User: The target is a DUF2262 domain-containing protein from Eubacteriales Family XIII. Incertae Sedis, possibly a single domain of it: MEKTITIDGNKFMLEEDGVYCGAYLGKMNVWGRDTDIVLETEEQIGEVIDKFVEKIAWLNDNRTAVLDVFMEENYDFIDFVNEEYNTEITEDDFRDALFVGNVYIFINGRNSEFSFDLDAEPDYLCGHLANMMISGRYEIEFGGLNG

The starting design is a 76-residue minibinder: SERLRRRLRIQLRQAIARLQAQVDDGDFRPYYGFDLRRAAEPEGEPAVIEFDPADASEAGYLARIAELQERLRAVE

This is the structural model for those sequences.
């Protein structure tokens, strides 16, 4: 198994321990930020690169759609932040603060998992990460607040 | 169900990795409790647990990581 591989000019390294042992970790641009990416497969890594790149490209092309789903589920968090911290942030302020903190993609043939966490700067998520899950047909689901 | 277990496994691995990265960077920002409500009960209200200053420390982060690792073993 190759220890290092390059995907779209980005270096990915095979993890040898921890929760992602056996996965490839690297960084790619997501929504204008250098973002931690985990790619896991039981197949040979070369066989899944095209599908992986397609998923990252989709994420970069669909920020508004992702945030629409997130906001539909969580806009009441704005009232919490405003009340708790005596601020007057708007939905636009909240949307502008959100970025992708990490991405996890698993691909084995027709089976895939595509999950990522939204983080916030300023920290309007109050230390939580907002998990988003994307189906193989690119259906967007809010997976809950973690952190 | 198997789908919910898989989602929980993914979320736990991501949470553990994020907290470990923060420990490695010395970033012990205040955090709220881990909330898996959406993975298990998607219609639940968001839970916000009051900040505990003791949890914003290396010891607090390591304790949370250990708790999440135990939960991960339970779903593997």
């Amino acid at each position: 198994m190759e220890k290092t591989i390059t995907i779209d000019g980005n270096k990915f390294m095979l993890e040898e321990d921890g929760v992602y042992c056996g996965a490839y970790l690297g960084k790619m641009n997501v929504w204008g930020r250098d973002t931690d990416i985990v790619l896991e497969t039981e197949e040979q890594i070369g066989e899944v690169i095209d599908k992986f790149v397609e998923k990252i490209a989709w994420l970069n092309d669909n920020r508004t759609a992702v945030l629409d789903v997130f906001m539909e589920e969580n806009y009441d968090f704005i009232d919490f932040v405003n009340e708790e911290y005596n601020t007057e942030i708007t939905e636009d302020d909240f949307r502008d603060a959100l970025f992708v903190g990490n991405v996890y993609i698993f691909i084995n043939g027709r089976n895939s998992e595509f999950s990522f966490d939204l983080d916030a700067e300023p920290d309007y998520l109050c230390g939580h990460l907002a998990n988003m899950m994307i189906s193989g047909r690119y259906e967007i689901e809010f997976g809950g607040l973690n952190g | 169900s198997e789908r919910l277990r898989r989602r929980l496994r993914i979320q736990l691995r991501q949470a553990i990795a994020r907290l470990q990265a923060q420990v490695d960077d010395g970033d012990f920002r205040p955090y709220y409790g881990f909330d898996l409500r959406r993975a298990a009960e998607p219609e639940g209200e968001p839970a916000v647990i009051e900040f505990d200053p003791a949890d914003a420390s290396e010891a607090g982060y390591l304790a949370r990581i250990a708790e999440l690792q135990e939960r991960l073993r339970a779903v593997e």

How does it sit on the target?

Reply: Mostly through its first helix. The binder's Arg3, Arg6 and Arg7 form salt bridges with an acidic patch made of target Glu113 and Glu141. Binder Ile10 and Gln14 lie against target Tyr104, while binder Arg13, Ile16 and Ala17 meet the target loop carrying Val19 and Tyr20. Further along the binder, Phe34 and Arg38 reach the target's C-terminal strand. All structures and changes in binding described here are computed, not measured.

User: What does Arg7Tyr do to the binder?

Reply: It comes out far behind the start in the prediction. Arg7 lies against target Met133 and pairs with Glu141, whereas the variant cannot be placed reliably. A neutral ring cannot form that salt bridge, which is a likely cause.

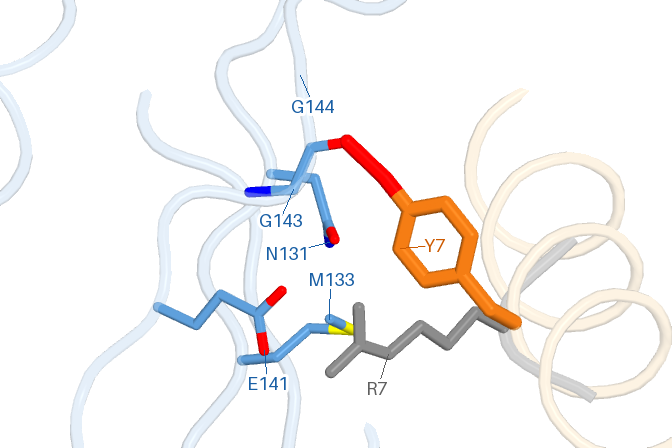
Arg7Tyr near target Met133 and Glu141, with the old side chain gray, the new one orange and target residues blue. Each close-up shows one of several predicted models, with close polar atoms joined by dashes; the description keeps to bonds found in a majority of the models.

User: And Arg13Glu + Phe34Asn?

Reply: The pair falls behind in the prediction, with no dependable pose. Binder Arg13 pairs with target Glu40, so a glutamate there may be repelled. Binder Phe34 rests on target Asn146, however, and its replacement could also contribute.

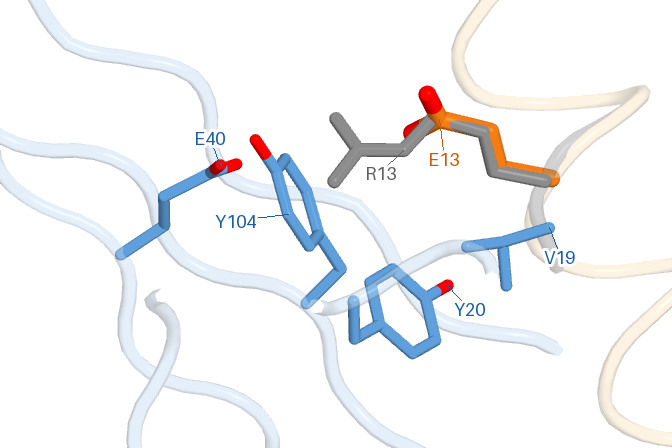
Arg13Glu laid onto the earlier design's pose, beside target Val19, Tyr20 and Glu40.

User: What about Arg3Tyr?

Reply: The prediction puts it level with the start, which remains the baseline. The salt bridge to target Glu141 gives way to a glancing touch, while binder Arg29 picks up a bridge to target Asp123. Either Arg3's bridge matters little or changes elsewhere compensate.

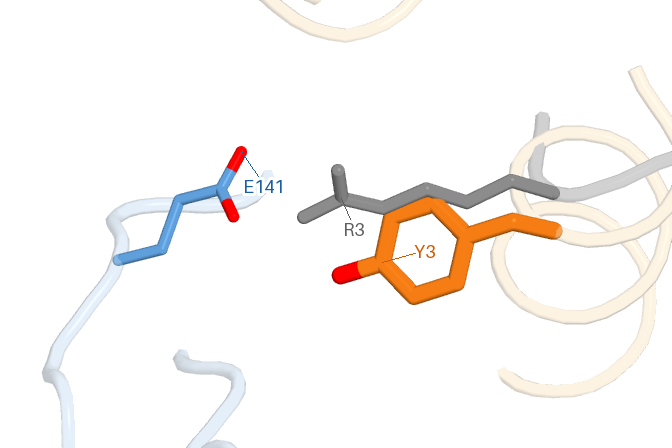
Arg3Tyr beside target Glu141.

User: How does Asp35Leu fare?

Reply: It comes out ahead in the prediction and becomes the baseline. Asp35, on the binder's first strand, only grazes target Leu145 and Asn146, and leucine makes no lasting contact, so local contacts do not explain the gain. The binder shifts, forming salt bridges from its Arg7 and Arg9 to target Glu113 and Glu40 respectively, while its Arg18 loses one to target Asp119.

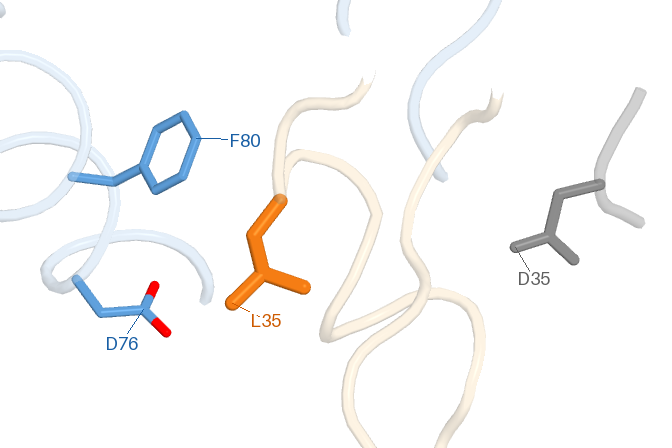
Asp35Leu with target Asp76 and Phe80, the old binder laid onto the new pose.

User: What happens with Arg3Lys + Arg9Gly?

Reply: This variant is predicted to trail the baseline. Binder Arg3, now paired with target Glu113, and Arg9, paired with target Glu40, give way to residues that hold no stable contact. The pose moves, and binder Arg7 loses Glu113 too. Glycine may also loosen the helix, but the two substitutions' effects cannot be separated.

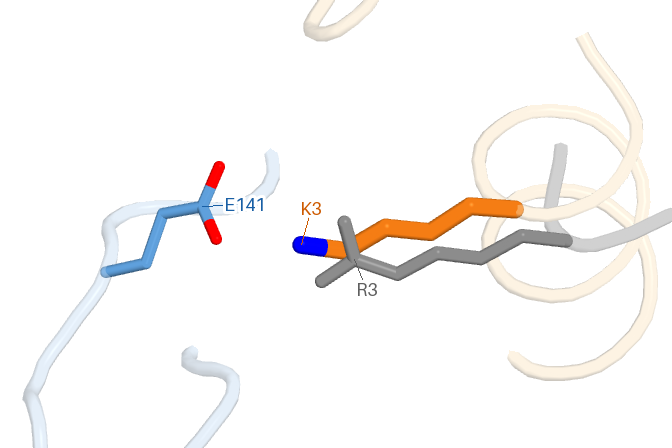
Arg3Lys with target Glu141, the old binder laid onto the new pose.

User: And Arg13Lys?

Reply: It comes out about even in the prediction, so arginine stays. Lysine gives up hydrogen bonds to target Tyr104 and the backbone of Val19 and Cys21, but keeps the packing on Val19 and Tyr20 and the bridge to Glu40. A long, positive side chain seems to be enough.

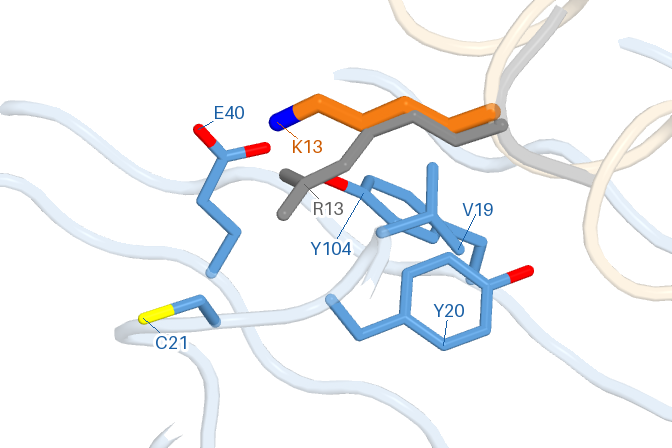
Arg13Lys among target Val19, Tyr20, Cys21, Glu40 and Tyr104.

User: What does Gln14Met do?

Reply: It moves ahead in the prediction and is carried forward with Leu35. Glutamine, midway along the binder's first helix, hydrogen-bonds to target Asn102 and Ser115. Methionine drops those bonds, stays against Tyr104 and Ser115, and also reaches Phe116. A flexible, nonpolar chain probably fits here without the cost of stripping water from an amide.

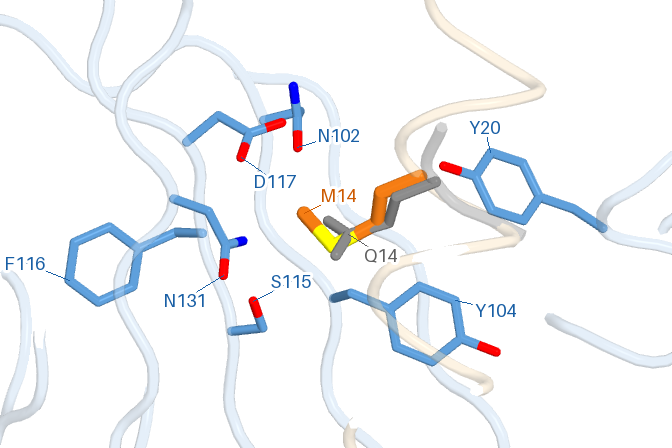
Gln14Met with target Asn102, Tyr104, Ser115 and Phe116.

User: How about Ile10His?

Reply: The prediction leaves it far behind. Ile10 sits against target Tyr104 and Glu113, and no trustworthy pose emerges with histidine. Its flat, polar ring is presumably a poor substitute for a branched hydrocarbon in the middle of the interface.

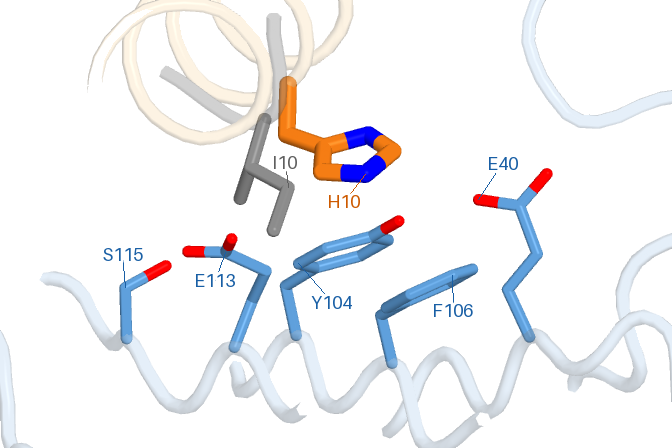
Ile10His facing target Tyr104, Phe106 and Glu113.

User: What does Arg13Lys do with Met14 present?

Reply: It is again level in the prediction and is not kept. Lysine still lies against target Val19 and Tyr20, but here lacks the Glu40 bridge as well as arginine's hydrogen bonds. That particular bridge therefore appears dispensable.

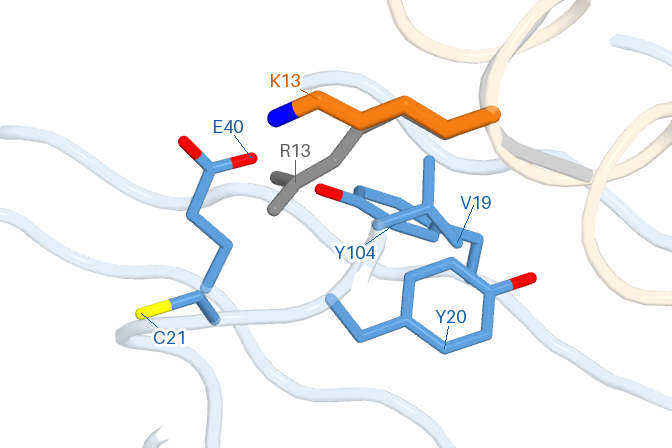
Arg13Lys near target Val19, Tyr20 and Glu40.

User: And Met14Asn?

Reply: That lands far behind in the prediction. Methionine's contacts with target Tyr104, Ser115 and Phe116 have no clear counterpart, because the variant's placement is uncertain. Asparagine may be too short either to fill the space or to make the hydrogen bonds that glutamine makes.

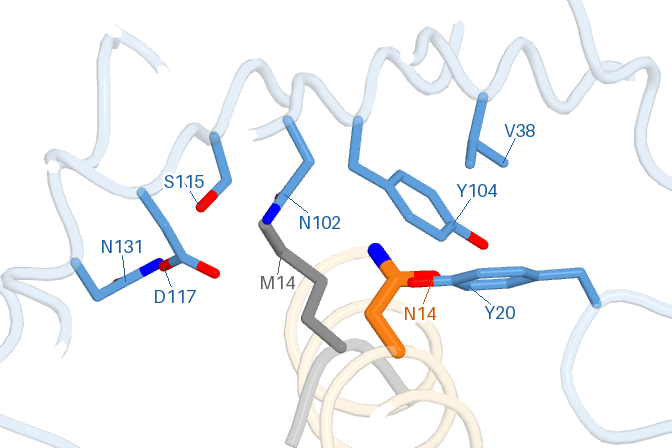
Met14Asn laid onto the earlier design's pose, near target Asn102, Tyr104 and Ser115.

User: What about Arg13His?

Reply: It drops far behind the baseline in the prediction and has no reliable pose. Arginine spans the target's Val19 to Cys21 loop, Glu40 and Tyr104. Histidine is shorter, stiffer and mostly uncharged, so it probably lacks the reach and charge that arginine and lysine share.

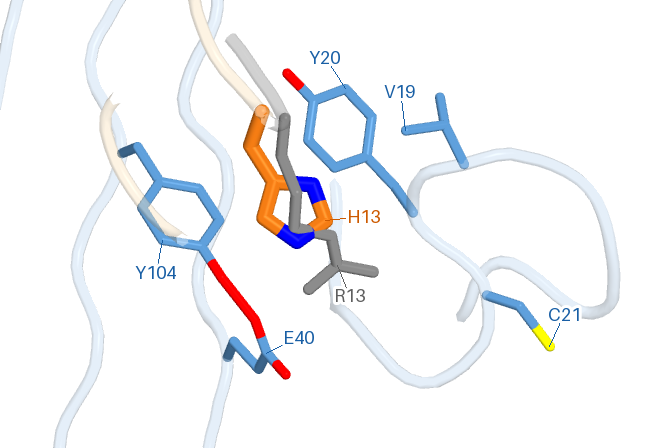
Arg13His with target Val19, Tyr20, Glu40 and Tyr104.

User: How does Ala17Ser compare?

Reply: The two come out level in the prediction, and alanine stays. Both residues rest on target Tyr20, which suggests that this helix position tolerates a hydroxyl on a small side chain but gains nothing from it.

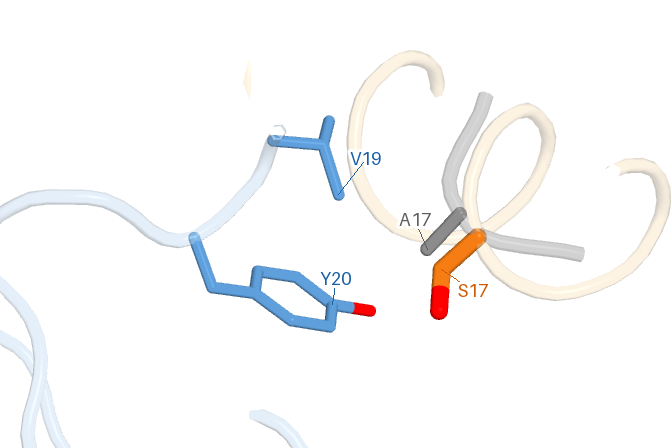
Ala17Ser beside target Val19 and Tyr20.

User: And Met14Tyr?

Reply: In the prediction it finishes far behind. The variant cannot be positioned with confidence, so its contacts are unknown. A broad, rigid ring may not fit where methionine bends against target Tyr104, Ser115 and Phe116.

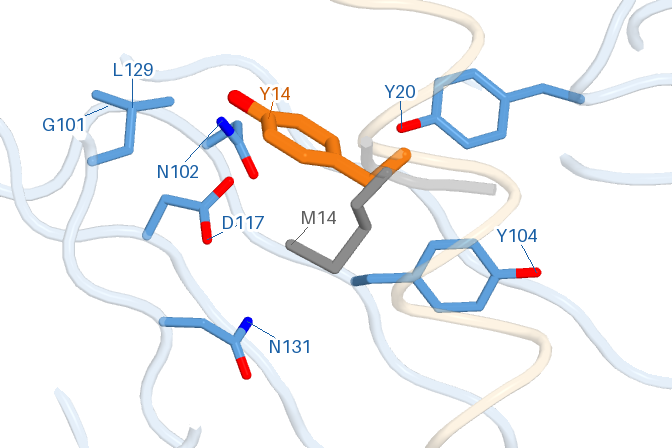
Met14Tyr laid onto the earlier design's pose, among target Asn102, Tyr104 and Asp117.

User: What comes of Phe34Ile + Leu35Asp?

Reply: Together they come out far ahead in the prediction and form the new baseline, with Met14 retained. On the binder's strand, Ile34 only brushes target Asn146, where phenylalanine packs. The restored Asp35 replaces leucine's faint contacts with packing against target Gly144 and a backbone hydrogen bond to Asn146. Elsewhere, binder Gln11 gains a hydrogen bond to target Ser115, and binder Arg38 reaches target Met133 and Glu141.

The strand may be settling better against the target, though neither substitution can take the credit alone. Since leucine is favored over aspartate in the starting design, the preference at position 35 may depend on its surroundings.

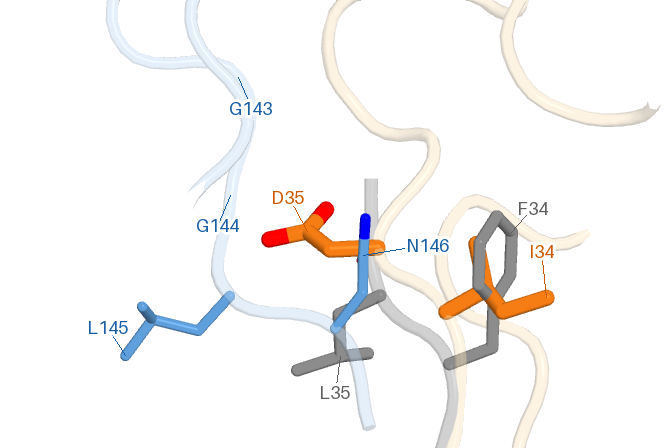
Phe34Ile + Leu35Asp along target Gly143, Gly144, Leu145 and Asn146.

User: What does Arg38Val do?

Reply: It pulls ahead in the prediction and joins the baseline. This binder loop residue loses its contact with target Gly143 and its bridge to Glu141, but keeps Met133. Its neighbor Arg37 now lies against target Phe142 and Gly143. A compact nonpolar group plausibly suits the methionine and leaves room for the loop to settle.

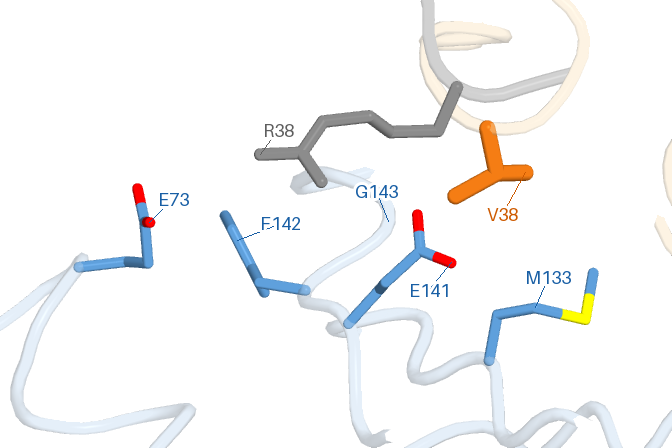
Arg38Val near target Met133, Glu141, Phe142 and Gly143.

User: And Arg7Tyr + Ala17Phe?

Reply: This pair ends up far behind in the prediction. Binder Tyr7 keeps target Met133 but loses the bridges to Glu113 and Glu141. Binder Phe17 touches target Leu25 as well as Tyr20. The pose shifts, and binder Arg3, Arg6 and Gln11 each lose a contact. Arg7Tyr alone does badly in the starting design, so it could account for this, leaving the effect of Phe17 unresolved.

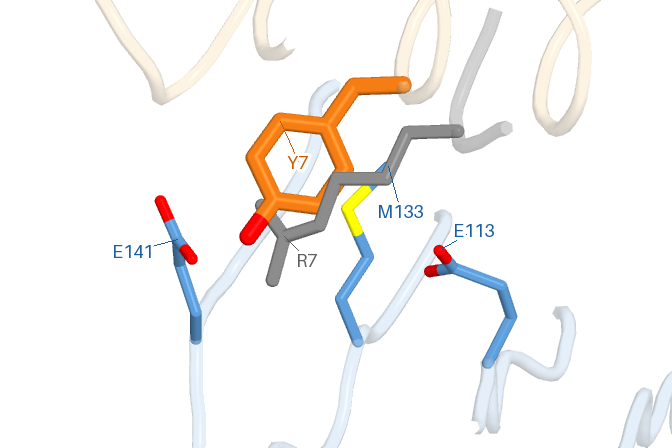
Arg7Tyr with target Glu113, Met133 and Glu141.

User: How does Met14Arg fare?

Reply: It comes out far behind in the prediction. Arginine keeps methionine's packing partners and adds hydrogen bonds to target Asn102, Ser115 and Asn131, plus a bridge to Asp117, so its own contacts do not explain the result. Burying a large charged group may cost more than those bonds repay. Binder Arg13, Tyr31 and Arg37 also lose some packing.

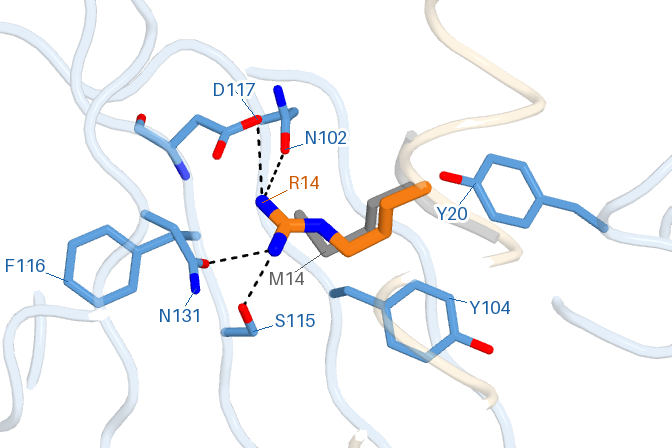
Met14Arg among target Asn102, Tyr104, Ser115, Asp117 and Asn131.

User: What about Arg13Lys on this baseline?

Reply: The prediction is about even, and the baseline stands. Lysine holds target Val19, Tyr20 and the Glu40 bridge without arginine's hydrogen bonds, again suggesting that those bonds add little.

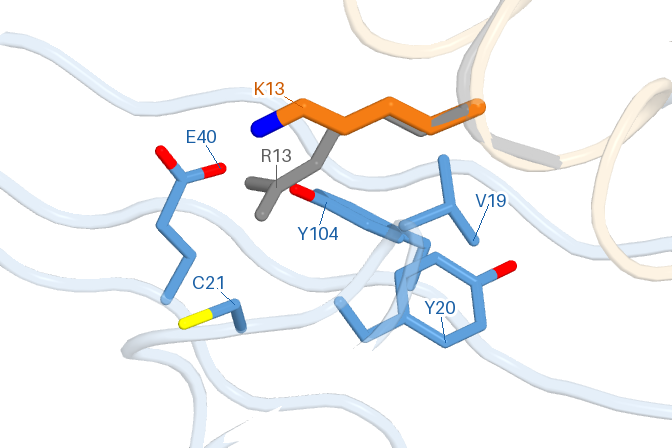
Arg13Lys beside target Val19, Tyr20, Cys21 and Glu40.

User: And Arg13Ile?

Reply: Isoleucine comes out behind in the prediction. It preserves packing on target Val19, Tyr20 and Tyr104, but loses the hydrogen bonds and the Glu40 bridge. Because lysine holds level even without that bridge, length and positive charge near the acidic surface may matter more than any one bond.

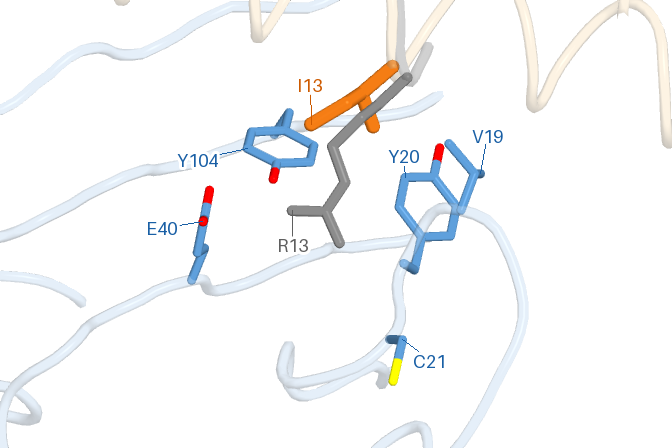
Arg13Ile with target Val19, Tyr20, Glu40 and Tyr104.

User: Which design is best overall?

Reply: The one carrying Gln14Met + Phe34Ile + Arg38Val, with position 35 back at aspartate. It comes out far ahead of the start in the prediction, and its interface is modelled with confidence.

Its sequence is: SERLRRRLRIQLRMAIARLQAQVDDGDFRPYYGIDLRVAAEPEGEPAVIEFDPADASEAGYLARIAELQERLRAVE

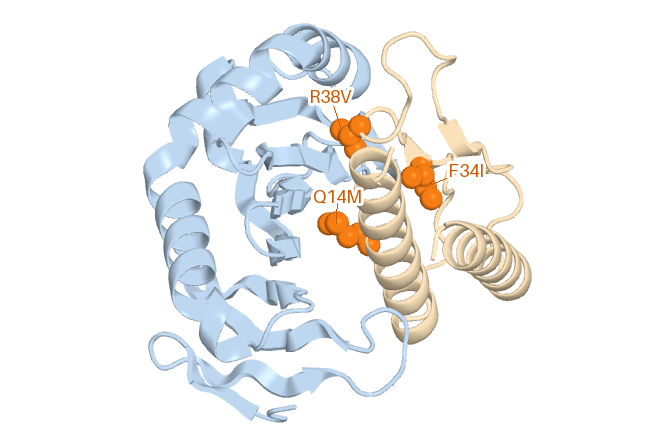
The final complex, with the target pale blue, the binder pale orange and side chains that differ from the start as orange spheres.

User: So what does this target want from a binder?

Reply: The predictions favor a helix with a nonpolar center and positive flanks. At the center, binder Ile10 and Met14 cover target Tyr104, with the flexible methionine extending to Ser115 and Phe116. On one flank, binder Arg7 pairs with target Glu113 and Glu141, supported by binder Arg3 and Arg6. On the other, binder position 13 does best with arginine or lysine against target Val19 and Tyr20, near Glu40, which binder Arg9 also engages. Alanine or serine serves at binder position 17.

Along the target's C-terminal strand, the predictions favor binder Ile34 with Asp35, followed by a compact Val38 against target Met133. They disfavor tyrosine at binder position 7, histidine at 10 or 13, isoleucine and probably glutamate at 13, and asparagine, tyrosine or arginine at 14, where fit appears to count for more than added polar bonds.